Designing a minibinder for a Cellulomonas anti-sigma factor antagonist

The starting design is a helical minibinder of 91 residues, modelled against an anti-sigma factor antagonist from Cellulomonas.

Target sequence: MDVAGEIRVEVEPGSTVVRMIGEIDVALREQASESMVAAMTSDGAIVVDASAVTFIDSSGVAFVLQLLHAAREAGLAVSLHDPDRTVRSVLEIVGAGSLLPPEPAVVSAGSGPALLGDGAVATSIG

Starting design: SKIAKDRFYPLLYYLLWNLDDEEEMKEAKKALNEAIDKLDISEEKKKKAKELLDRAVEKYREYQNASGEERKEKFDEFLEEVRKLVEVVNN

Backbone model:
Amino acid sequence: MDVAGEIRVEVEPGSTVVRMIGEIDVALREQASESMVAAMTSDGAIVVDASAVTFIDSSGVAFVLQLLHAAREAGLAVSLHDPDRTVRSVLEIVGAGSLLPPEPAVVSAGSGPALLGDGAVATSIG
Amino acid sequence: SKIAKDRFYPLLYYLLWNLDDEEEMKEAKKALNEAIDKLDISEEKKKKAKELLDRAVEKYREYQNASGEERKEKFDEFLEEVRKLVEVVNN
């Protein structure tokens, strides 16, 4: 089970990365609790990195929301890196999509919906 | 007074995120059934919402008992029942 499921915290100067890897479910409850404590005892901005998540259930989503809420209550900047929309998709299905911050705008030319349509930027009026 | 979705959704989320705790799930489900009764929707929709809630809990139990590759499929079945429930409440 080396990469089947893991939550770990990496504290850097000015930021704390909560990294979730693999299948995130109730089996990780102890790691989630330890990660919450570690993130909330640092003073840096918090980044929840879900880019390596392959599956997440309701307990995993609850952990993410609890962490985002606690960070907001503490006045810490917090973001969710969820490029495959694994976490966001669950929240949107259950009607909770508004609980996450808007997806950050991607200012590079290589990814946004405005750059799709075979590479054309839509300049529609109206 | 008009019961707003403001009470339904917090109870729904509380249920969804405590489904692995049998006592909390049972209490949350009871509170959610009461919240459904107070929604400004038809009695037929209230009955449907309660049925969907029951099915969502049942599908979650199937997910809890699933292993291997079937876990993801069973969890998706659970989410589909929740999606239907949200749709009934919103319409």

The binder's first helix lays Y13, L16 and W17 across a largely hydrophobic target surface that includes A62, L65 and V94. From its third helix, Y63 hydrogen-bonds to the target's D57. Its fourth helix runs from the target's acidic E23 and D25, past F55, to V90, I93 and V94. All the structures and outcomes described here come from computational prediction of the interface, and none has been measured.

1. What does N18->Q + A28->S do in the binder's first two helices? The variant ranks far higher and becomes the best design so far. Neither position holds a lasting contact with the target, before or after. Elsewhere, Y13 trades the target's L99 for V94, and W17 gains a backbone hydrogen bond with the target's R29. The benefit may be indirect, through how the first helix sits.

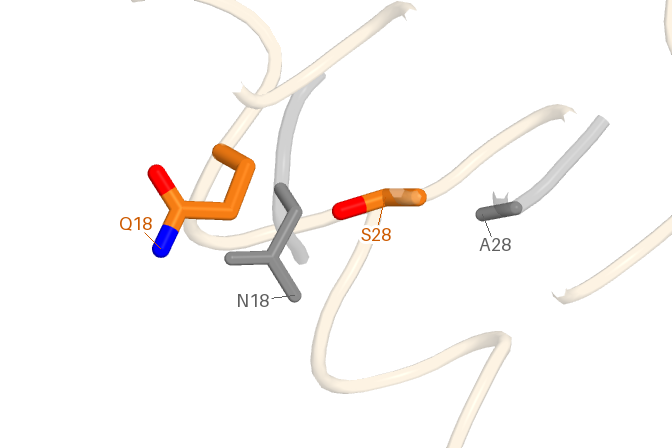
N18->Q + A28->S, with no target residue near enough to draw; close-ups show old side chains in gray, new ones in orange and target residues in blue. Only one of the repeated predictions is pictured each time, with dashes for its possible hydrogen bonds; some don't hold up in repeat predictions, and the text doesn't count them.

2. How does R71->K + F75->H fare in the fourth helix? It is strongly disfavored by the calculation. Lysine keeps the salt bridge to the target's D25 but loses E23. Histidine stays against the target's F55 and D57 and hydrogen-bonds to the S58 backbone, yet it is probably a poorer hydrophobic partner than phenylalanine.

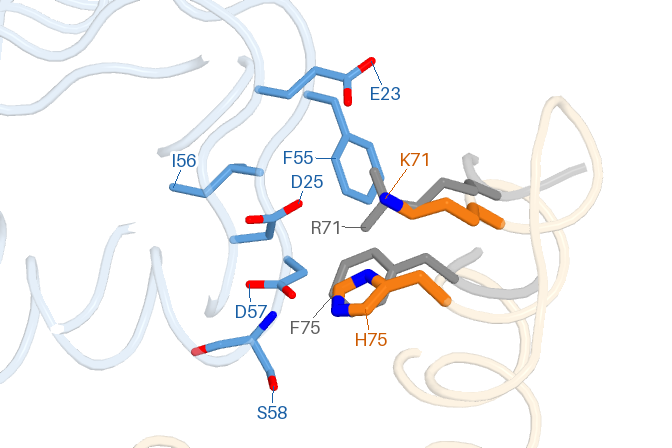
R71->K + F75->H near the target's E23, D25, F55, D57 and S58.

3. What follows from Y13->L + Y60->N, in the first and third helices? A much weaker binder is expected. Leucine touches the target's V94 and A96 but gives up L65 and the hydrogen bond to the G95 backbone, perhaps lacking the reach of a ring. Position 60 loses only a faint contact. A new salt bridge from the binder's D20 to the target's R29 does not make up the difference.

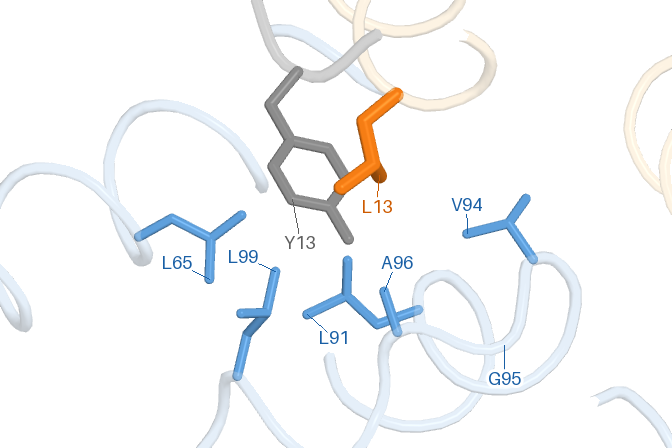
Y13->L among the target's L65, V94, G95, A96 and L99.

4. Where does L12->F + L79->Q rank? Far lower, and the model cannot place the binder reliably. In the first helix, L12 only grazes the target's V94, while L79 in the fourth rests against V90 and I93. A polar amide plausibly suits that greasy patch poorly, though the larger ring at 12 may also contribute.

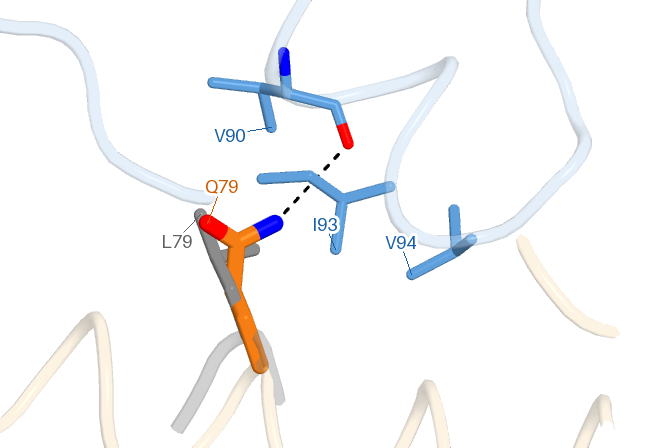
L79->Q beside the target's V90, I93 and V94.

5. What comes of Y9->H + F75->W, in the first and fourth helices? The calculation disfavors it heavily. Histidine settles against the target's G95, and tryptophan meets F55, D57 and S58 just as phenylalanine does. However, the binder's L16 loses its hold on the target's S58, so the bulkier ring may be displacing a neighbor.

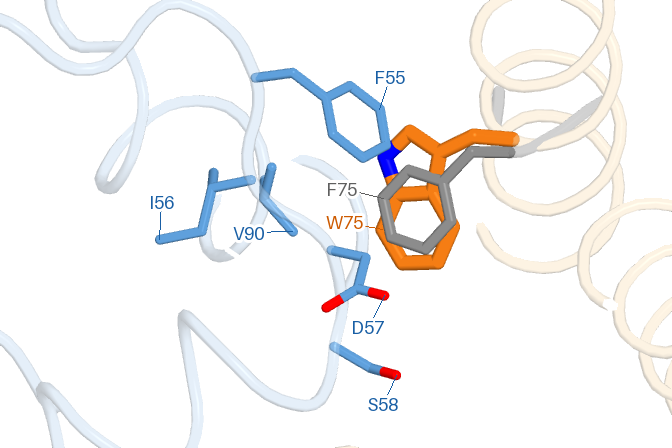
F75->W with the target's F55, I56, D57 and S58.

6. How does the fourth helix respond to R71->E + K72->R? The variant ranks much lower. Glutamate puts a negative charge beside the target's E23 and D25, where arginine makes salt bridges. The new R72 pairs with E23 and stays against F55, but this apparently cannot offset the repulsion.

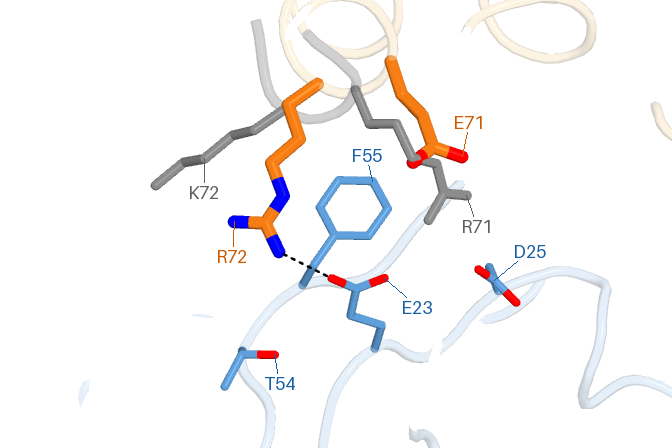
R71->E + K72->R facing the target's E23, D25 and F55.

7. What about L19->R + D20->S, where the first helix runs into a loop? This is expected to bind much more weakly. Arginine loses leucine's light touch on the target's S58. Serine removes a negative charge near the target's D57, which should help, but gives up contact with V26. The binder's Y13 also leaves the target's L65, suggesting that the helix shifts.

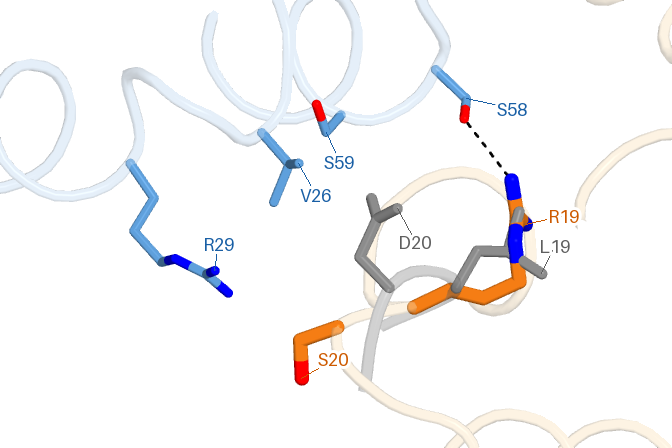
L19->R + D20->S near the target's V26, R29, S58 and S59.

8. What is the effect of L79->V + R83->N in the fourth helix? The design drops far down the ranking, with no dependable placement on the target. L79 and R83 together cover the target's I93, and L79 also reaches V90. Both replacements are shorter and less inclined to form a helix, either of which could matter.

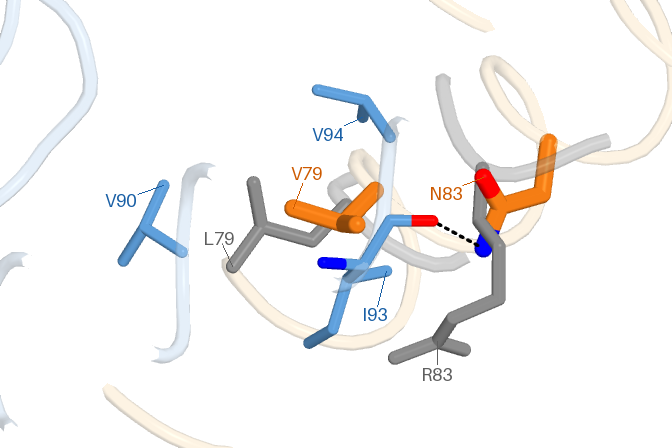
L79->V + R83->N opposite the target's V90, I93 and V94.

9. How does L16->W + R71->H compare, in the first and fourth helices? It is sharply disfavored. Tryptophan adds contact with the target's V61 and V90 but loses the backbone hydrogen bond with S58, and the binder's Y13 comes away from the target's V94. Histidine, short and mostly uncharged, only brushes the target's D25. Crowding and lost salt bridges are both plausible causes.

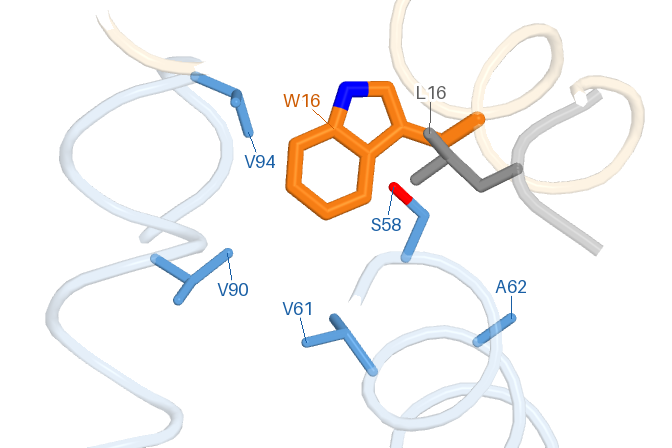
L16->W among the target's S58, V61, A62, V90 and V94.

10. What happens with R83->K + V86->T, late in the fourth helix? The calculation predicts a far weaker binder. Lysine hardly reaches the target's I93, while threonine loses G95 and only skims V94. Although the substitutions look conservative, trading a methyl for a hydroxyl and slimming the arginine probably leaves this hydrophobic ridge less well covered.

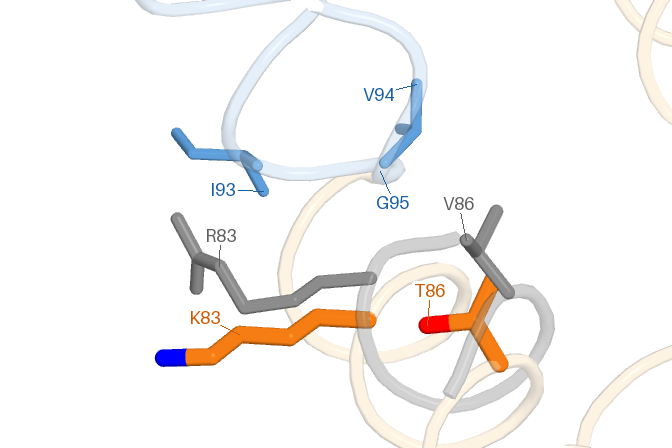
R83->K + V86->T along the target's I93, V94 and G95.

11. What does Y13->F + K72->L bring to the first and fourth helices? It ranks far lower. Here phenylalanine lies against the target's A62 and L65, without tyrosine's V94 contact or hydrogen bond to G95. Leucine keeps the contact with the target's F55 but removes a positive charge near the acidic loop. This pairing cannot show which substitution is responsible.

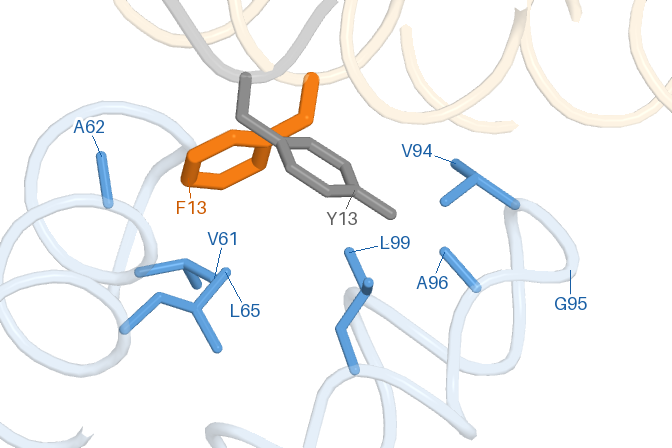
Y13->F with the target's A62, L65, V94 and G95.

12. And Y13->N + K72->W, at the same positions? The calculation strongly disfavors the variant and leaves its position on the target uncertain. Small, polar asparagine seems a poor substitute for a ring between the target's L65 and V94. Tryptophan meanwhile replaces a flexible, charged side chain with a bulky one where the binder meets the target's F55.

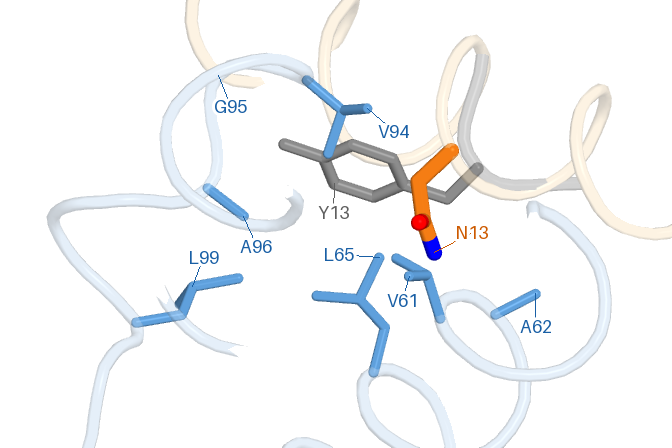
Y13->N, overlaid on the earlier design's pose, near the target's L65, V94 and G95.

13. How does L16->Y + R83->E turn out, in the first and fourth helices? It is expected to be a weaker binder. Tyrosine keeps leucine's contacts with the target's S58 and V94 and adds a hydrogen bond to the V94 backbone, while glutamate still lies against I93. But the binder's Y13 and V86 both lose V94, so the new bond may come at the cost of neighboring packing.

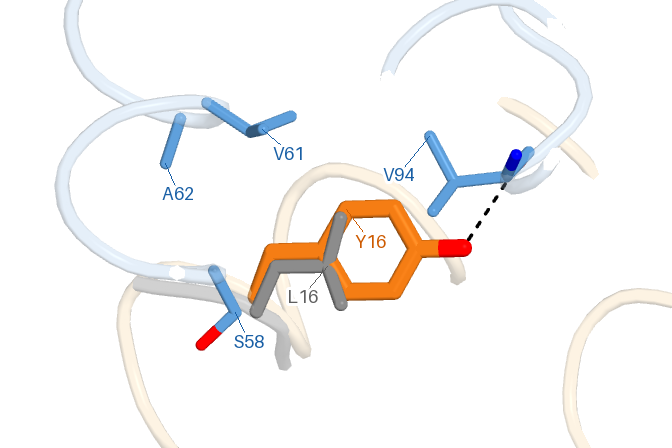
L16->Y beside the target's S58, V61, A62 and V94.

14. What results from V82->M + V86->M in the fourth helix? The variant falls far below the best design so far. Both methionines touch the target's V94, but position 86 loses G95, and the binder's Y13 is parted from V94. Compact valines may simply share this surface better than long, flexible chains do.

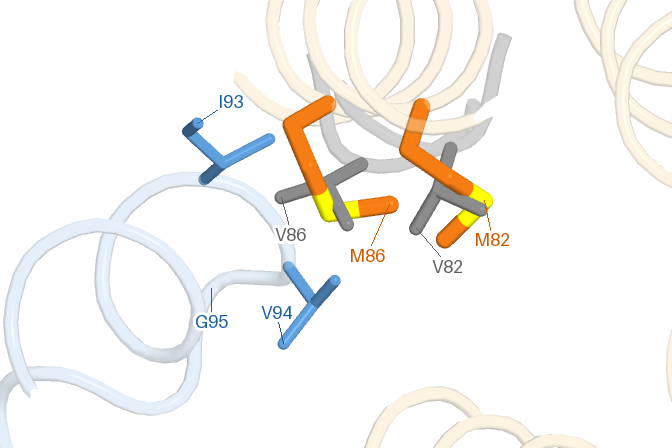
V82->M + V86->M next to the target's I93, V94 and G95.

15. Where does Y9->H + L79->W leave the design? It ranks much lower, and no trustworthy arrangement of the complex emerges. Y9 has only a glancing contact with the target's V94 and G95. Tryptophan may be too large for leucine's place against V90 and I93, although the other variant carrying H9 also fares badly.

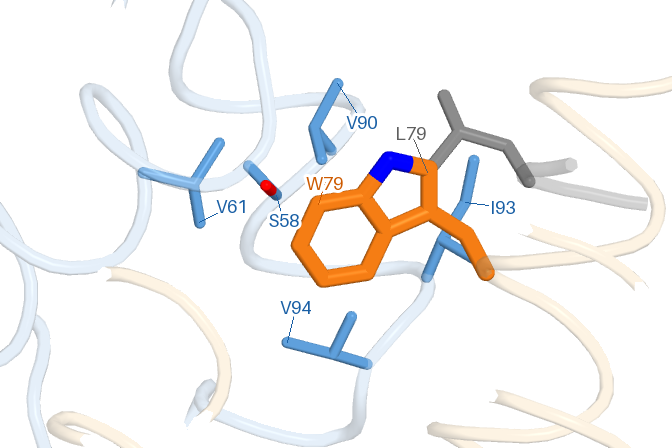
L79->W with the target's V61, V90, I93 and V94.

16. What does the calculation make of L16->Y + R83->Q? It disfavors the pair by a wide margin. Tyrosine again hydrogen-bonds to the target's V94 backbone, glutamine touches I93, and the binder's Y13 again loses V94. Compared with variant 13, only position 83 differs, so glutamate does better than glutamine in this setting. Their shared contact with I93 does not explain why.

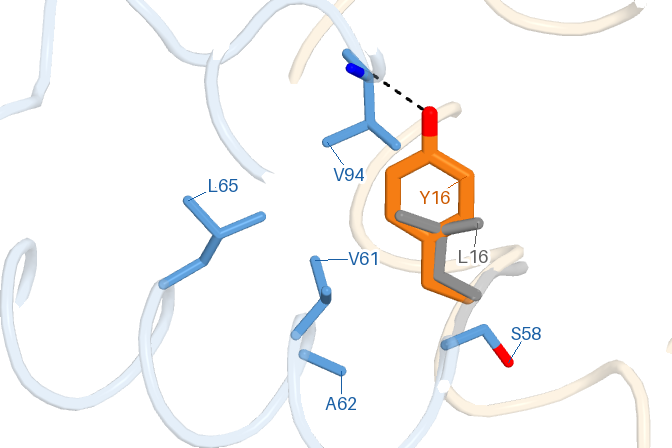
L16->Y near the target's S58, V61, L65 and V94.

17. What do the rings of V82->W + R83->F do in the fourth helix? They give a design expected to bind far more weakly. Tryptophan lies against the target's V94 and hydrogen-bonds to its backbone, and phenylalanine covers I93. Yet the binder's Y13 and V86 lose V94, which again suggests that added bulk pushes neighbors aside.

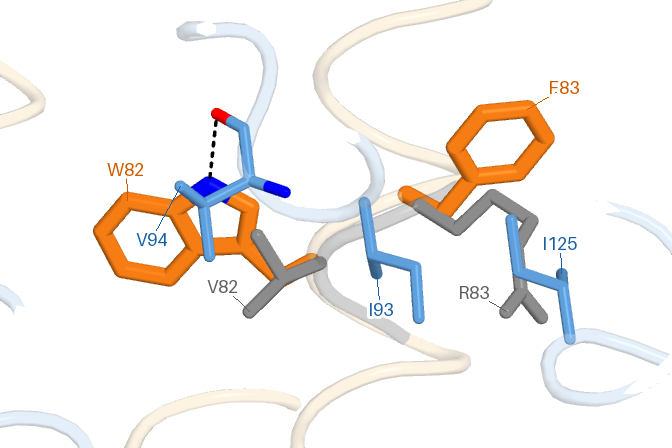
V82->W + R83->F against the target's I93 and V94.

18. How does Y13->V + L79->I perform? It ranks far lower, with no binding arrangement the model can settle on. Valine is probably too short to span the target's L65 and V94. Isoleucine matches leucine in size but branches nearer the backbone, which may spoil its fit against the target's V90 and I93.

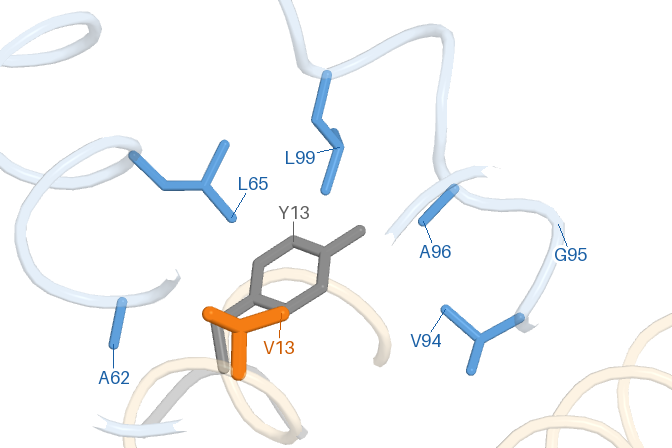
Y13->V amid the target's L65, V94, G95, A96 and L99.

19. What does Y13->F + W17->D do in the first helix? It is favored by the calculation and becomes the best design so far. Phenylalanine gives up the hydrogen bond to the target's G95 but nestles among L65, V94, G95, A96 and L99. Aspartate drops tryptophan's contacts with the target's R29, S59 and F63, keeps A62 and hydrogen-bonds to Q66. Since F13 sits differently in variant 11, the smaller neighbor may let the ring seat more fully, but neither substitution is tested alone.

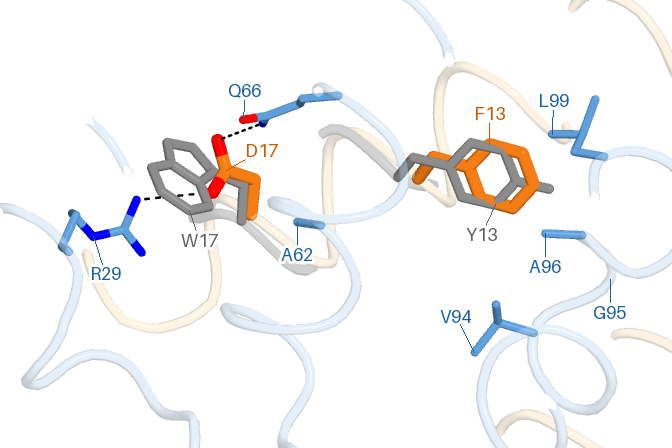
Y13->F + W17->D with the target's R29, A62, Q66, V94, A96 and L99.

The best design overall is variant 19, which carries Y13->F + W17->D + N18->Q + A28->S. It ranks far higher than the starting design, and its interface is predicted with confidence.

Final design: SKIAKDRFYPLLFYLLDQLDDEEEMKESKKALNEAIDKLDISEEKKKKAKELLDRAVEKYREYQNASGEERKEKFDEFLEEVRKLVEVVNN

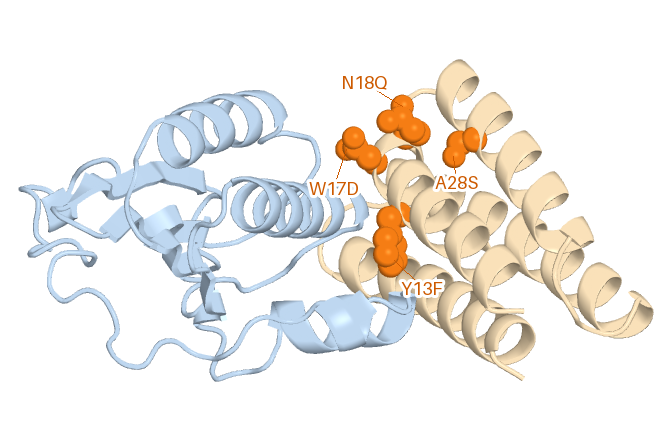
The whole final complex, with the target in pale blue, the binder in pale orange and the side chains that differ from the start as orange spheres.

What does this target want from a binder? Because substitutions come in pairs, the lessons for single positions are inferences. The predictions favor close hydrophobic packing around the target's V94: an aromatic ring at binder position 13, leucine at 16 and valines at 82 and 86. The ring needs no hydroxyl when paired with D17, which reaches the target's Q66. The favored design also keeps Q18 and S28, away from direct contact.

Further along the interface, the predictions favor the binder's L79 and R83 over the target's I93, and its Y63, K72 and F75 around the target's F55. They also favor arginine at 71, bridging the target's E23 and D25.

They argue against a negative charge at 71, non-aromatic residues at 13, and added bulk at 16, 75, 82 or 86, even when it brings a new hydrogen bond. Position 79 calls for particular caution, since every variant that replaces its leucine leaves the binder's placement in doubt.